This site on a TfoX/Sxy family protein from Chloroflexota, possibly a single domain of it, posed a problem of mixed chemistry. Nonpolar helical side chains lay among acidic and basic groups, so a binder had to cover greasy surface without burying a charge that lacked a partner. The structures and binding outcomes described here were all computed, and none came from an experiment.

The target sequence: MGKKGARKSSVAAVAAAEMLEALRPVGTISSRSMFGGFGLFDSGTMFAIVDSSGRLFFRVDSNTTERYENAGSKKHKPMPYFEVPVDVLDDDSQLIEWASEAAQVAHAAKTGE

The starting binder, a 126-residue nanobody: QVQLVESGGGPVEAGGSLRLSCAASGRTDSINYMAWFRQAPGKEREFLSVLRWNDGFTSIADSVKGRFTMSRDPAKITVYLQMNGLKPEDTAVYYCAATSTPYIYTAVYSGAYADWGQGTQVTVSS

In silico complex, binder last:
């Protein structure tokens, strides 16, 4: 047993499920359980992380990191992911904009390697 | 507006237990989440636990998991924080907060909370 749905969901699982719904405009969004949390994928490419505490991190590169740093966001070390500011989480249009940027960054990184 | 009143704080010996209560009144139909935070002198406000009002789902911060639990009484529109195995480092002002955000990924952040109680002091002595 231990099957999904038979036990109480973790905060990470609840957050991931909510984020999948909120980010549907971004693309073909899916999630996969990762040790302690979840990875979020757009068309099979990971662009976001939900950690064990339910906190959301988006993929960045050298061009996109500054807006996170200016907001005081923490990095998900050592990965190129930064915590999404609560002001962004609280605004549907900003959330979709920042998520779309993260997905684009993730796709570019995959094709460049 | 939601008004929140915490109670149940006070002095307690290390190893002891306390139950904090937070009664909500006013526009309580707007509440989607209630949460407990604490703030020790000179420290940032720390998230402890969150409860989703519609179904009672709770999550507790790792730092206090196994010792603290959150629960509710829907009839009284009240949440509780049961604190067991108290340590001197648990000494802080404990705050109750409420938010209308529909999302757990927002409700784990103090910045998502518009309504706060005045706080109740918990002092844990050796």
């Amino acid at each position: 047993m231990g099957k999904k749905g038979a036990r109480k969901s973790s905060v990470a699982a609840v957050a991931a499920a909510e984020m999948l719904e909120a980010l549907r405009p971004v693309g073909t969004i899916s999630s996969r359980s990762m040790f302690g949390g979840f990875g979020l994928f757009d068309s099979g490419t990971m662009f976001a992380i939900v950690d064990s505490s339910g906190r959301l991190f988006f993929r960045v590169d050298s061009n996109t990191t500054e807006r996170y740093e200016n907001a005081g966001s923490k990095k998900h070390k050592p990965m190129p992911y930064f915590e999404v500011p609560v002001d962004v989480l609280d605004d549907d249009s900003q959330l979709i904009e920042w998520a779309s940027e993260a997905a684009q960054v993730a796709h570019a990184a995959k094709t460049g390697e | 507006q939601v008004q929140l009143v915490e109670s149940g704080g006070g002095p307690v010996e290390a190893g002891g237990s306390l139950r904090l209560s937070c009664a909500a009144s006013g526009r309580t139909d707007s509440i989607n989440y209630m949460a407990w935070f604490r703030q020790a002198p000179g420290k940032e406000r720390e998230f402890l636990s969150v409860l989703r009002w519609n179904d009672g789902f709770t999550s507790i911060a790792d730092s206090v998991k196994g010792r603290f639990t959150m629960s509710r009484d829907p009839a009284k529109i009240t949440v509780y924080l049961q604190m067991n195995g108290l340590k001197p480092e648990d000494t802080a002002v404990y705050y109750c907060a409420a938010t209308s955000t529909p999302y757990i990924y927002t409700a784990v952040y103090s910045g998502a909370y518009a309504d706060w109680g005045q706080g109740t002091q918990v002092t844990v002595s050796s």

Numbering ran sequentially along each chain and followed no antibody scheme. At the start, the binder's CDR2 loop rested on the target around Ser9, Val11 and Val14, while CDR3 reached across the target's Glu18, Met19, Glu83 and Leu89. Each round changed the best design so far, called the parent sequence, and was compared with it.

Round 1 changed tyrosine 109 to arginine in CDR3, and predicted affinity was higher. The tyrosine had hydrogen-bonded to the target's Glu83. Arginine formed a salt bridge there, bonded to the backbone of Val84 and kept the packing on Val86 and Leu89. These gains may have offset the like charge of nearby target Arg55. The change was carried forward.

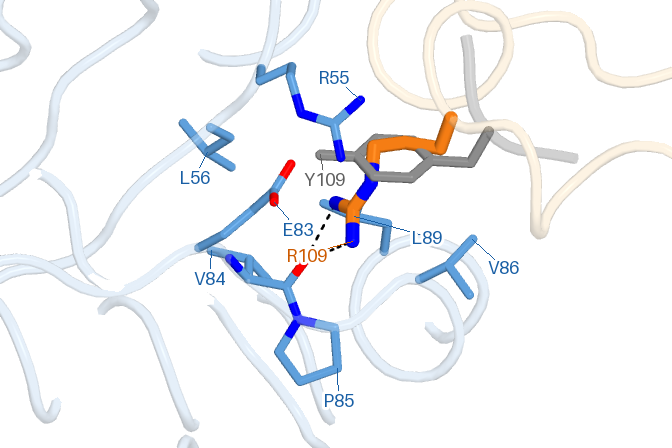
Tyrosine 109 to arginine near target Arg55, Glu83 and Val84, with the old side chain gray, the new one orange and target residues blue. Each close-up shows one of several predicted models, with close polar atoms joined by dashes; the text counts only contacts that most of the models share.

Round 2, tyrosine 33 to leucine in CDR1, scored above the parent sequence and was kept. The tyrosine had only grazed target Glu18, and leucine made no lasting contact, so the benefit was probably indirect. The binder's Phe47 settled on target Val11, Ser59 bonded to the target backbone at Ser9, and Tyr105 reached target Leu95, although Tyr103 and Ile104 lost some packing.

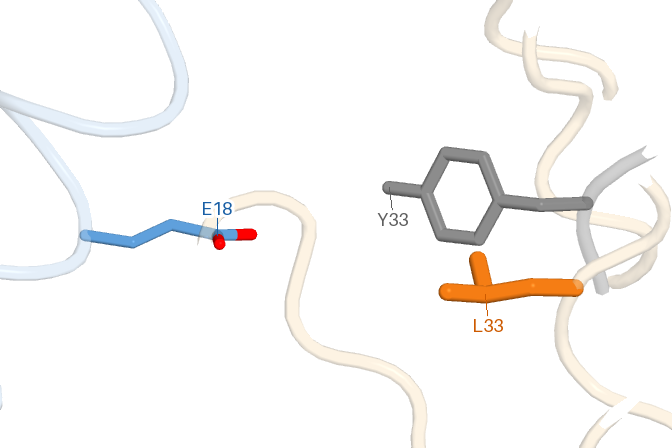
Tyrosine 33 to leucine beside target Glu18.

Round 3 took tyrosine 105 to phenylalanine in CDR3, which the calculation strongly disfavored. Both rings lay against the target's Ala15, Glu18, Met19, Leu89 and Leu95, and phenylalanine added Ala22, so local contacts did not explain the drop. Elsewhere, the binder's Arg52 lost its salt bridge to target Glu18, and Val108 left target Val11.

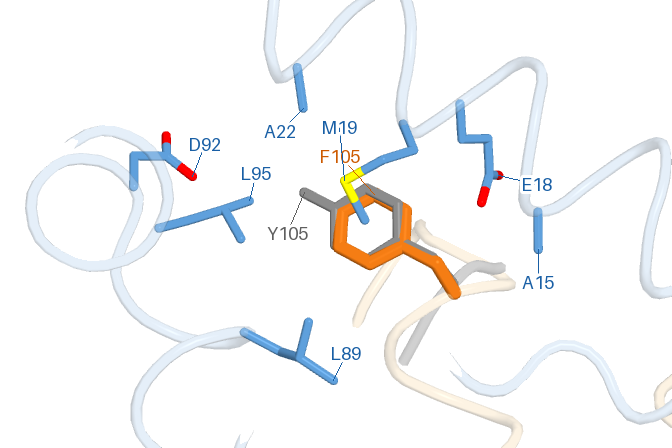
Tyrosine 105 to phenylalanine among target Glu18, Met19, Ala22, Leu89 and Leu95.

Round 4 combined tyrosine 103 to lysine with threonine 106 to valine, both in CDR3, and was predicted to bind better. Where tyrosine had skimmed target Glu18, lysine formed salt bridges with Asp90 and Asp92 and bonded to the Asp90 backbone. Valine covered target Leu89 as threonine had, but without a polar hydroxyl. Both suited their surroundings, and neither could take sole credit. The pair entered the parent sequence.

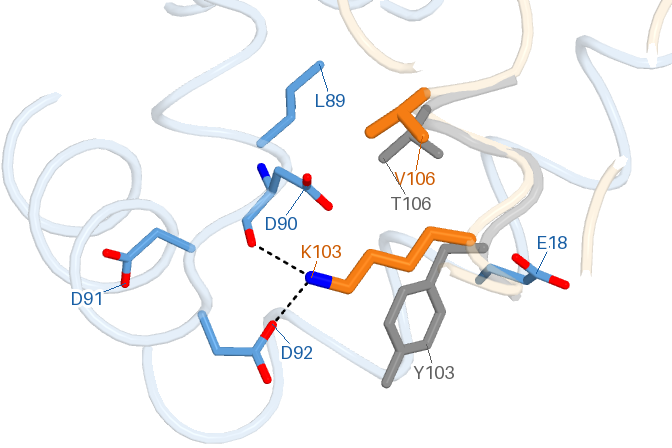
Tyrosine 103 to lysine and threonine 106 to valine near target Leu89, Asp90 and Asp92.

In round 5, arginine 109 to isoleucine left predicted affinity about level, and arginine stayed. Isoleucine touched only target Val86, giving up the bonds to Glu83 and Val84 but also removing a positive charge from beside Arg55. Those effects may have cancelled.

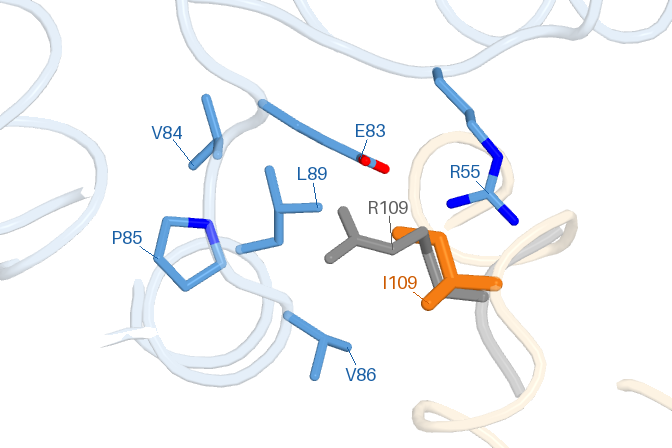
Arginine 109 to isoleucine near target Arg55, Glu83 and Val86.

Round 6, serine 110 to proline in CDR3, scored much the same and was not kept. Neither residue held a contact with the target, and the loop apparently tolerated a stiffer backbone here.

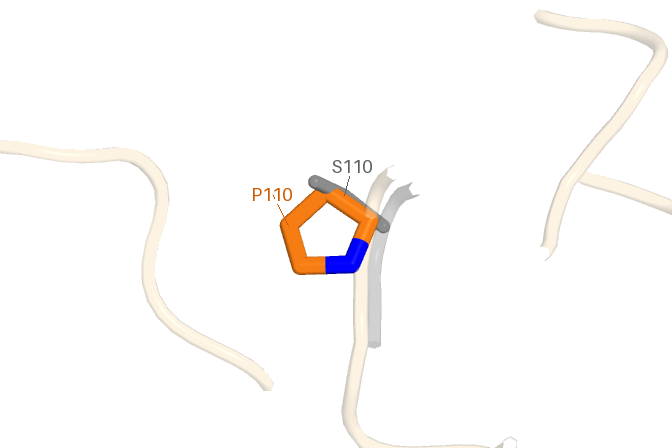
Serine 110 to proline, with no target residue close enough to draw.

Round 7 changed tyrosine 105 to proline and scored far below the parent sequence. The tyrosine had spanned the target patch formed by Ala15, Glu18, Met19, Ala22, Leu89 and Leu95, whereas the variant could not be placed reliably. Proline lacks both the broad ring and a backbone hydrogen-bond donor, and either loss could have mattered.

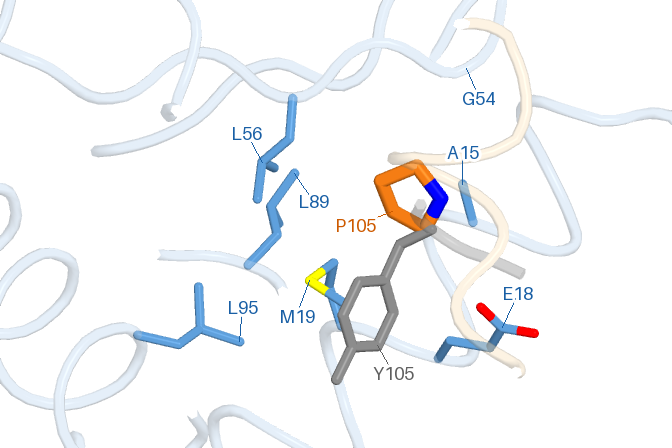
Tyrosine 105 to proline near target Glu18, Met19, Leu89 and Leu95.

Round 8 paired phenylalanine 57 to tyrosine in CDR2 with arginine 109 to lysine, and the calculation was essentially indifferent. Tyrosine kept the packing on target Val14 and added a hydrogen bond to the Ser9 backbone. Lysine preserved the salt bridge to target Glu83 but lost the bond to Val84. Neither conservative change was adopted.

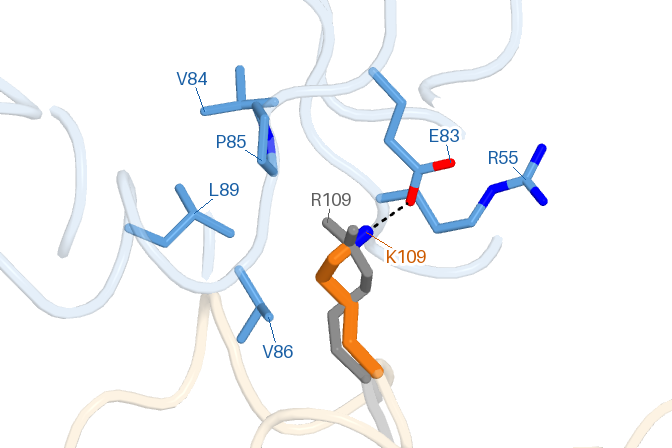
Arginine 109 to lysine near target Glu83, Val86 and Leu89.

In round 9, arginine 109 to asparagine was predicted to bind about as well and was set aside. Asparagine retained only the packing on target Val86, while the binder's Val108 gained a backbone hydrogen bond to target Arg55. The Glu83 salt bridge again looked dispensable, so the gain in round 1 may have owed something to removing tyrosine.

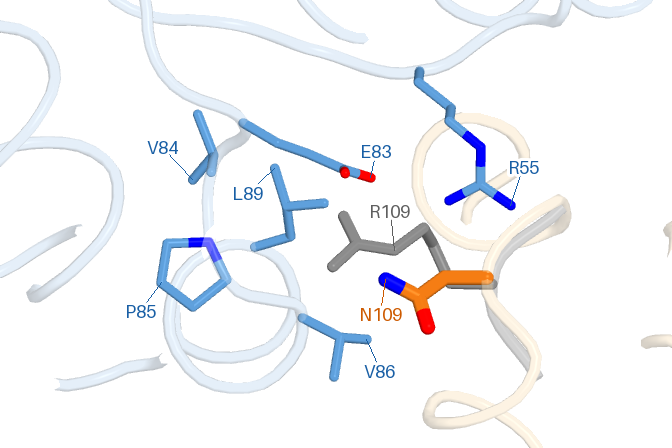
Arginine 109 to asparagine near target Arg55, Glu83 and Val86.

Round 10 tried tyrosine 105 to aspartate, and predicted affinity was far lower. Aspartate only brushed the target's Ala15, Met19, Leu89 and nearby residues. The pose shifted, and the binder's Glu44 lost its salt bridge to target Lys74. A short, charged side chain was probably too costly to bury on this largely nonpolar patch, especially near Glu18.

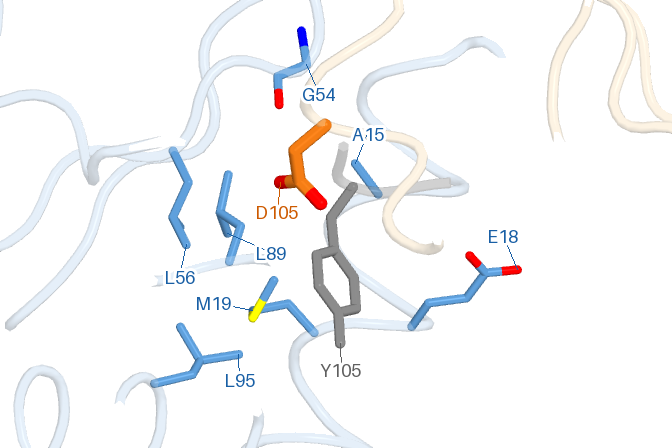
Tyrosine 105 to aspartate near target Ala15, Glu18, Met19 and Leu89.

Round 11, isoleucine 104 to arginine in CDR3, was predicted to bind much worse. Isoleucine had rested on the target's Val14, Ala15 and Glu18, with a backbone hydrogen bond to Glu18. The variant had no dependable binding geometry, suggesting that a long cation fitted poorly against this helix despite the nearby acid.

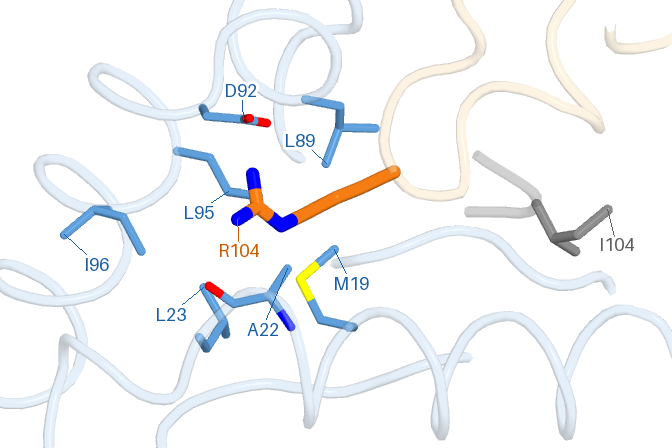
Isoleucine 104 to arginine, laid onto the earlier design's pose, near target Met19, Ala22, Leu89 and Leu95.

Round 12 joined lysine 103 to asparagine with tyrosine 105 to methionine, and the pair was heavily disfavored by the calculation. No trustworthy complex emerged. The changes removed both the charge facing target Asp90 and Asp92 and the ring over Met19 and Leu89, so the blame could not be divided.

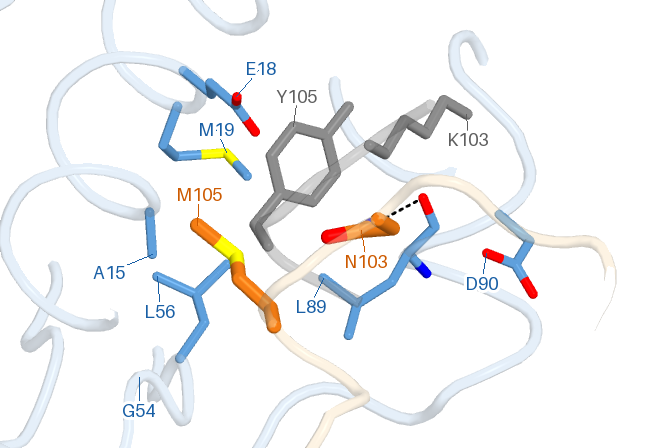
Lysine 103 to asparagine and tyrosine 105 to methionine near target Met19, Leu89 and Asp90.

Round 13 changed glycine 111 to leucine in CDR3, with no clear effect on predicted affinity. Leucine packed on target Val86, which glycine had hardly reached, but covering this probably peripheral spot brought no net benefit. Glycine remained.

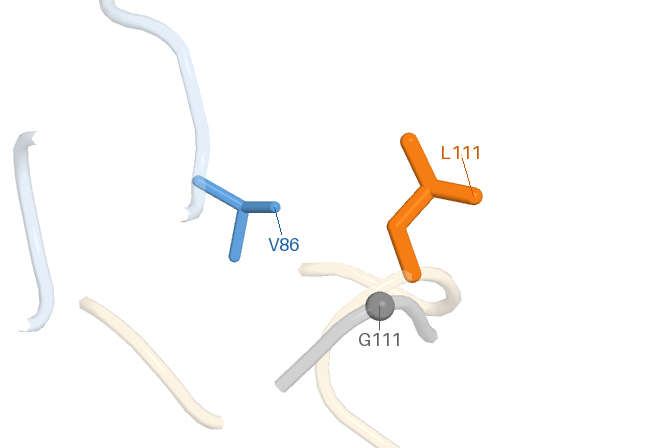
Glycine 111 to leucine beside target Val86.

Round 14, phenylalanine 57 to asparagine, was favored by the calculation and became part of the parent sequence. Phenylalanine had leaned on target Val14, whereas asparagine lay against Arg7 and hydrogen-bonded to its backbone. The binder's Thr58 and Ile60 gained backbone-to-backbone bonds with target Arg7 and Ser9, like paired strands in a sheet. A smaller polar residue plausibly allowed this pairing, outweighing lost contacts such as that between binder Lys103 and the target's Asp90 backbone.

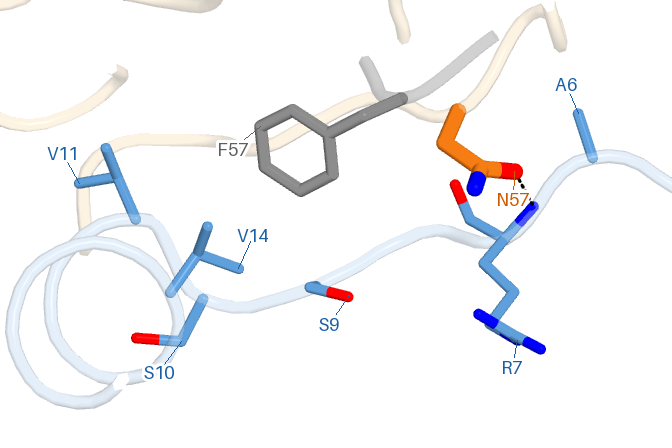
Phenylalanine 57 to asparagine near target Arg7, Ser9 and Val14.

In round 15, lysine 103 to glycine scored far below the parent sequence. Lysine had held a salt bridge to target Asp92, and without it the binder's position became uncertain. This supported a role for the charge, although glycine may also have loosened the loop.

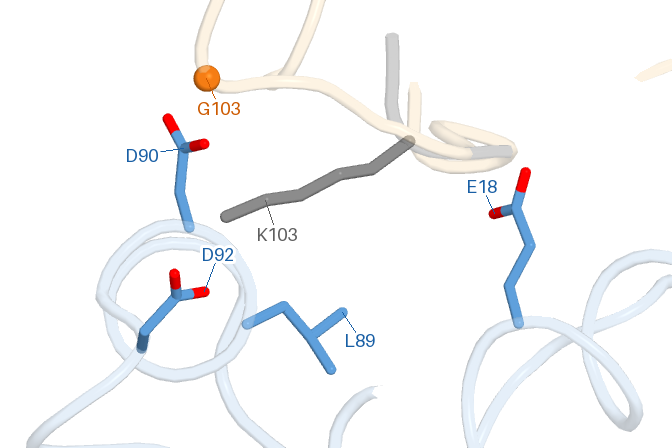
Lysine 103 to glycine, laid onto the earlier design's pose, near target Asp90 and Asp92.

Round 16 made two CDR2 changes, aspartate 55 to glutamate and serine 59 to aspartate, and predicted affinity was lower. Position 55 lost its faint touch on target Ala6. Aspartate 59 lay on target Val11, as serine had, and also on Val14, while binder Thr58 and Ile60 lost their pairing with target Arg7 and Ser9. A charge against the valines was a plausible cause, but neither change was tested alone.

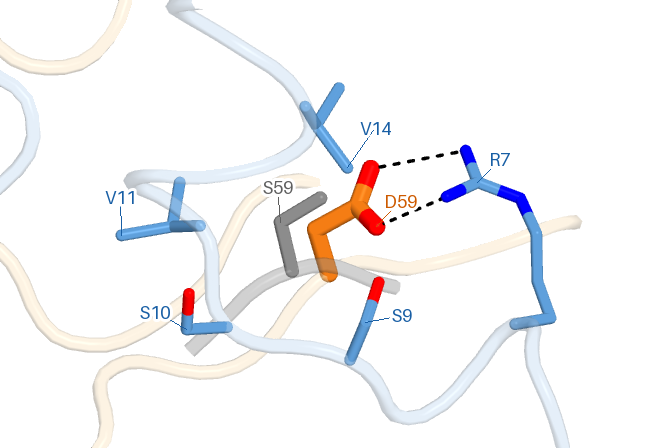
Serine 59 to aspartate near target Ser9, Val11 and Val14.

Round 17, asparagine 57 to glutamate, scored on a par with the parent sequence and was not retained. Glutamate made no stable contact with target Arg7 despite the opposite charge, and binder Thr58 lost its backbone pairing, while Ile60 gained packing on target Ser9. Those particular bonds therefore seemed not to be the whole reason for the gain in round 14.

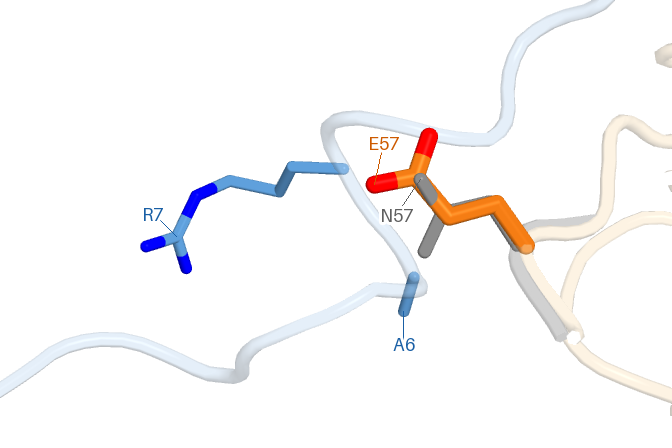
Asparagine 57 to glutamate near target Ala6 and Arg7.

Round 18 returned to tyrosine 105 to phenylalanine, and this time predicted affinity was essentially unchanged. Phenylalanine kept the packing on the target's Met19, Ala22, Leu89 and Leu95 and the backbone bond to Glu18. The contrast with round 3 suggested that the hydroxyl's value depended on the rest of the binder. Tyrosine stayed.

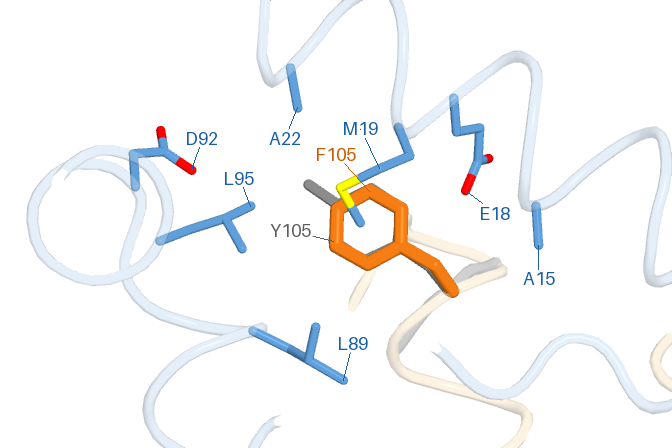
Tyrosine 105 to phenylalanine among target Ala15, Met19, Ala22, Leu89 and Leu95.

Round 19 changed isoleucine 104 to glycine, which was predicted to bind worse. The backbone bond to target Glu18 survived, but the packing on Val14 and Glu18 vanished, and binder Ile60 and Asp62 lost their backbone bonds to the target. The isoleucine side chain probably helped to seat the loop.

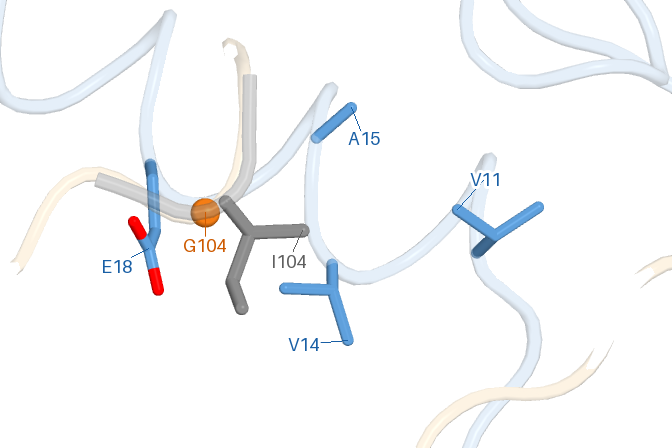
Isoleucine 104 to glycine near target Val14, Ala15 and Glu18.

The best design was the one from round 14, carrying Leu33, Asn57, Lys103, Val106 and Arg109. It scored far above the starting nanobody, with a confidently modelled interface.

Its sequence: QVQLVESGGGPVEAGGSLRLSCAASGRTDSINLMAWFRQAPGKEREFLSVLRWNDGNTSIADSVKGRFTMSRDPAKITVYLQMNGLKPEDTAVYYCAATSTPKIYVAVRSGAYADWGQGTQVTVSS

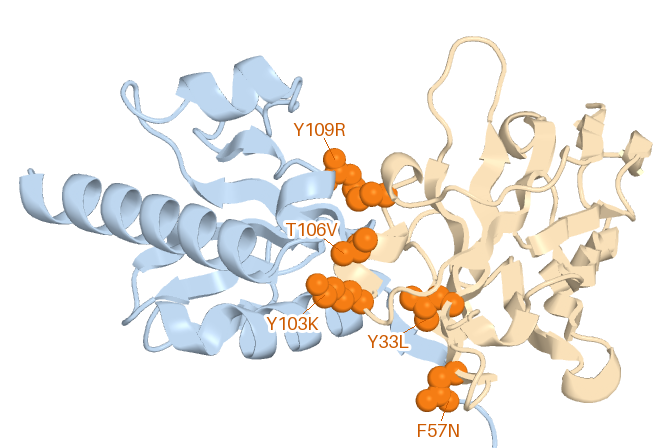
The whole final complex, with the target pale blue, the binder pale orange and side chains that differ from the start as orange spheres.

Overall, the predictions favored a binder anchored by three neighboring CDR3 positions: lysine at 103 facing the target's Asp90 and Asp92, a nonpolar side chain such as isoleucine at 104 against Val14 and Glu18, and an aromatic ring at 105 over Met19, Ala22, Leu89 and Leu95. Tyrosine was the safer ring. They also favored leucine over tyrosine at binder position 33, and a polar, nonaromatic residue at 57, with the binder's adjoining backbone running along target Arg7 to Val11. Valine at 106 suited target Leu89, though it was never isolated. Binder positions 109 to 111 were permissive once tyrosine 109 had gone. The changes to avoid, by these calculations, were glycine at 103 or 104, arginine at 104, proline or aspartate at 105 and, less certainly, an acid at 59 against the target's valines.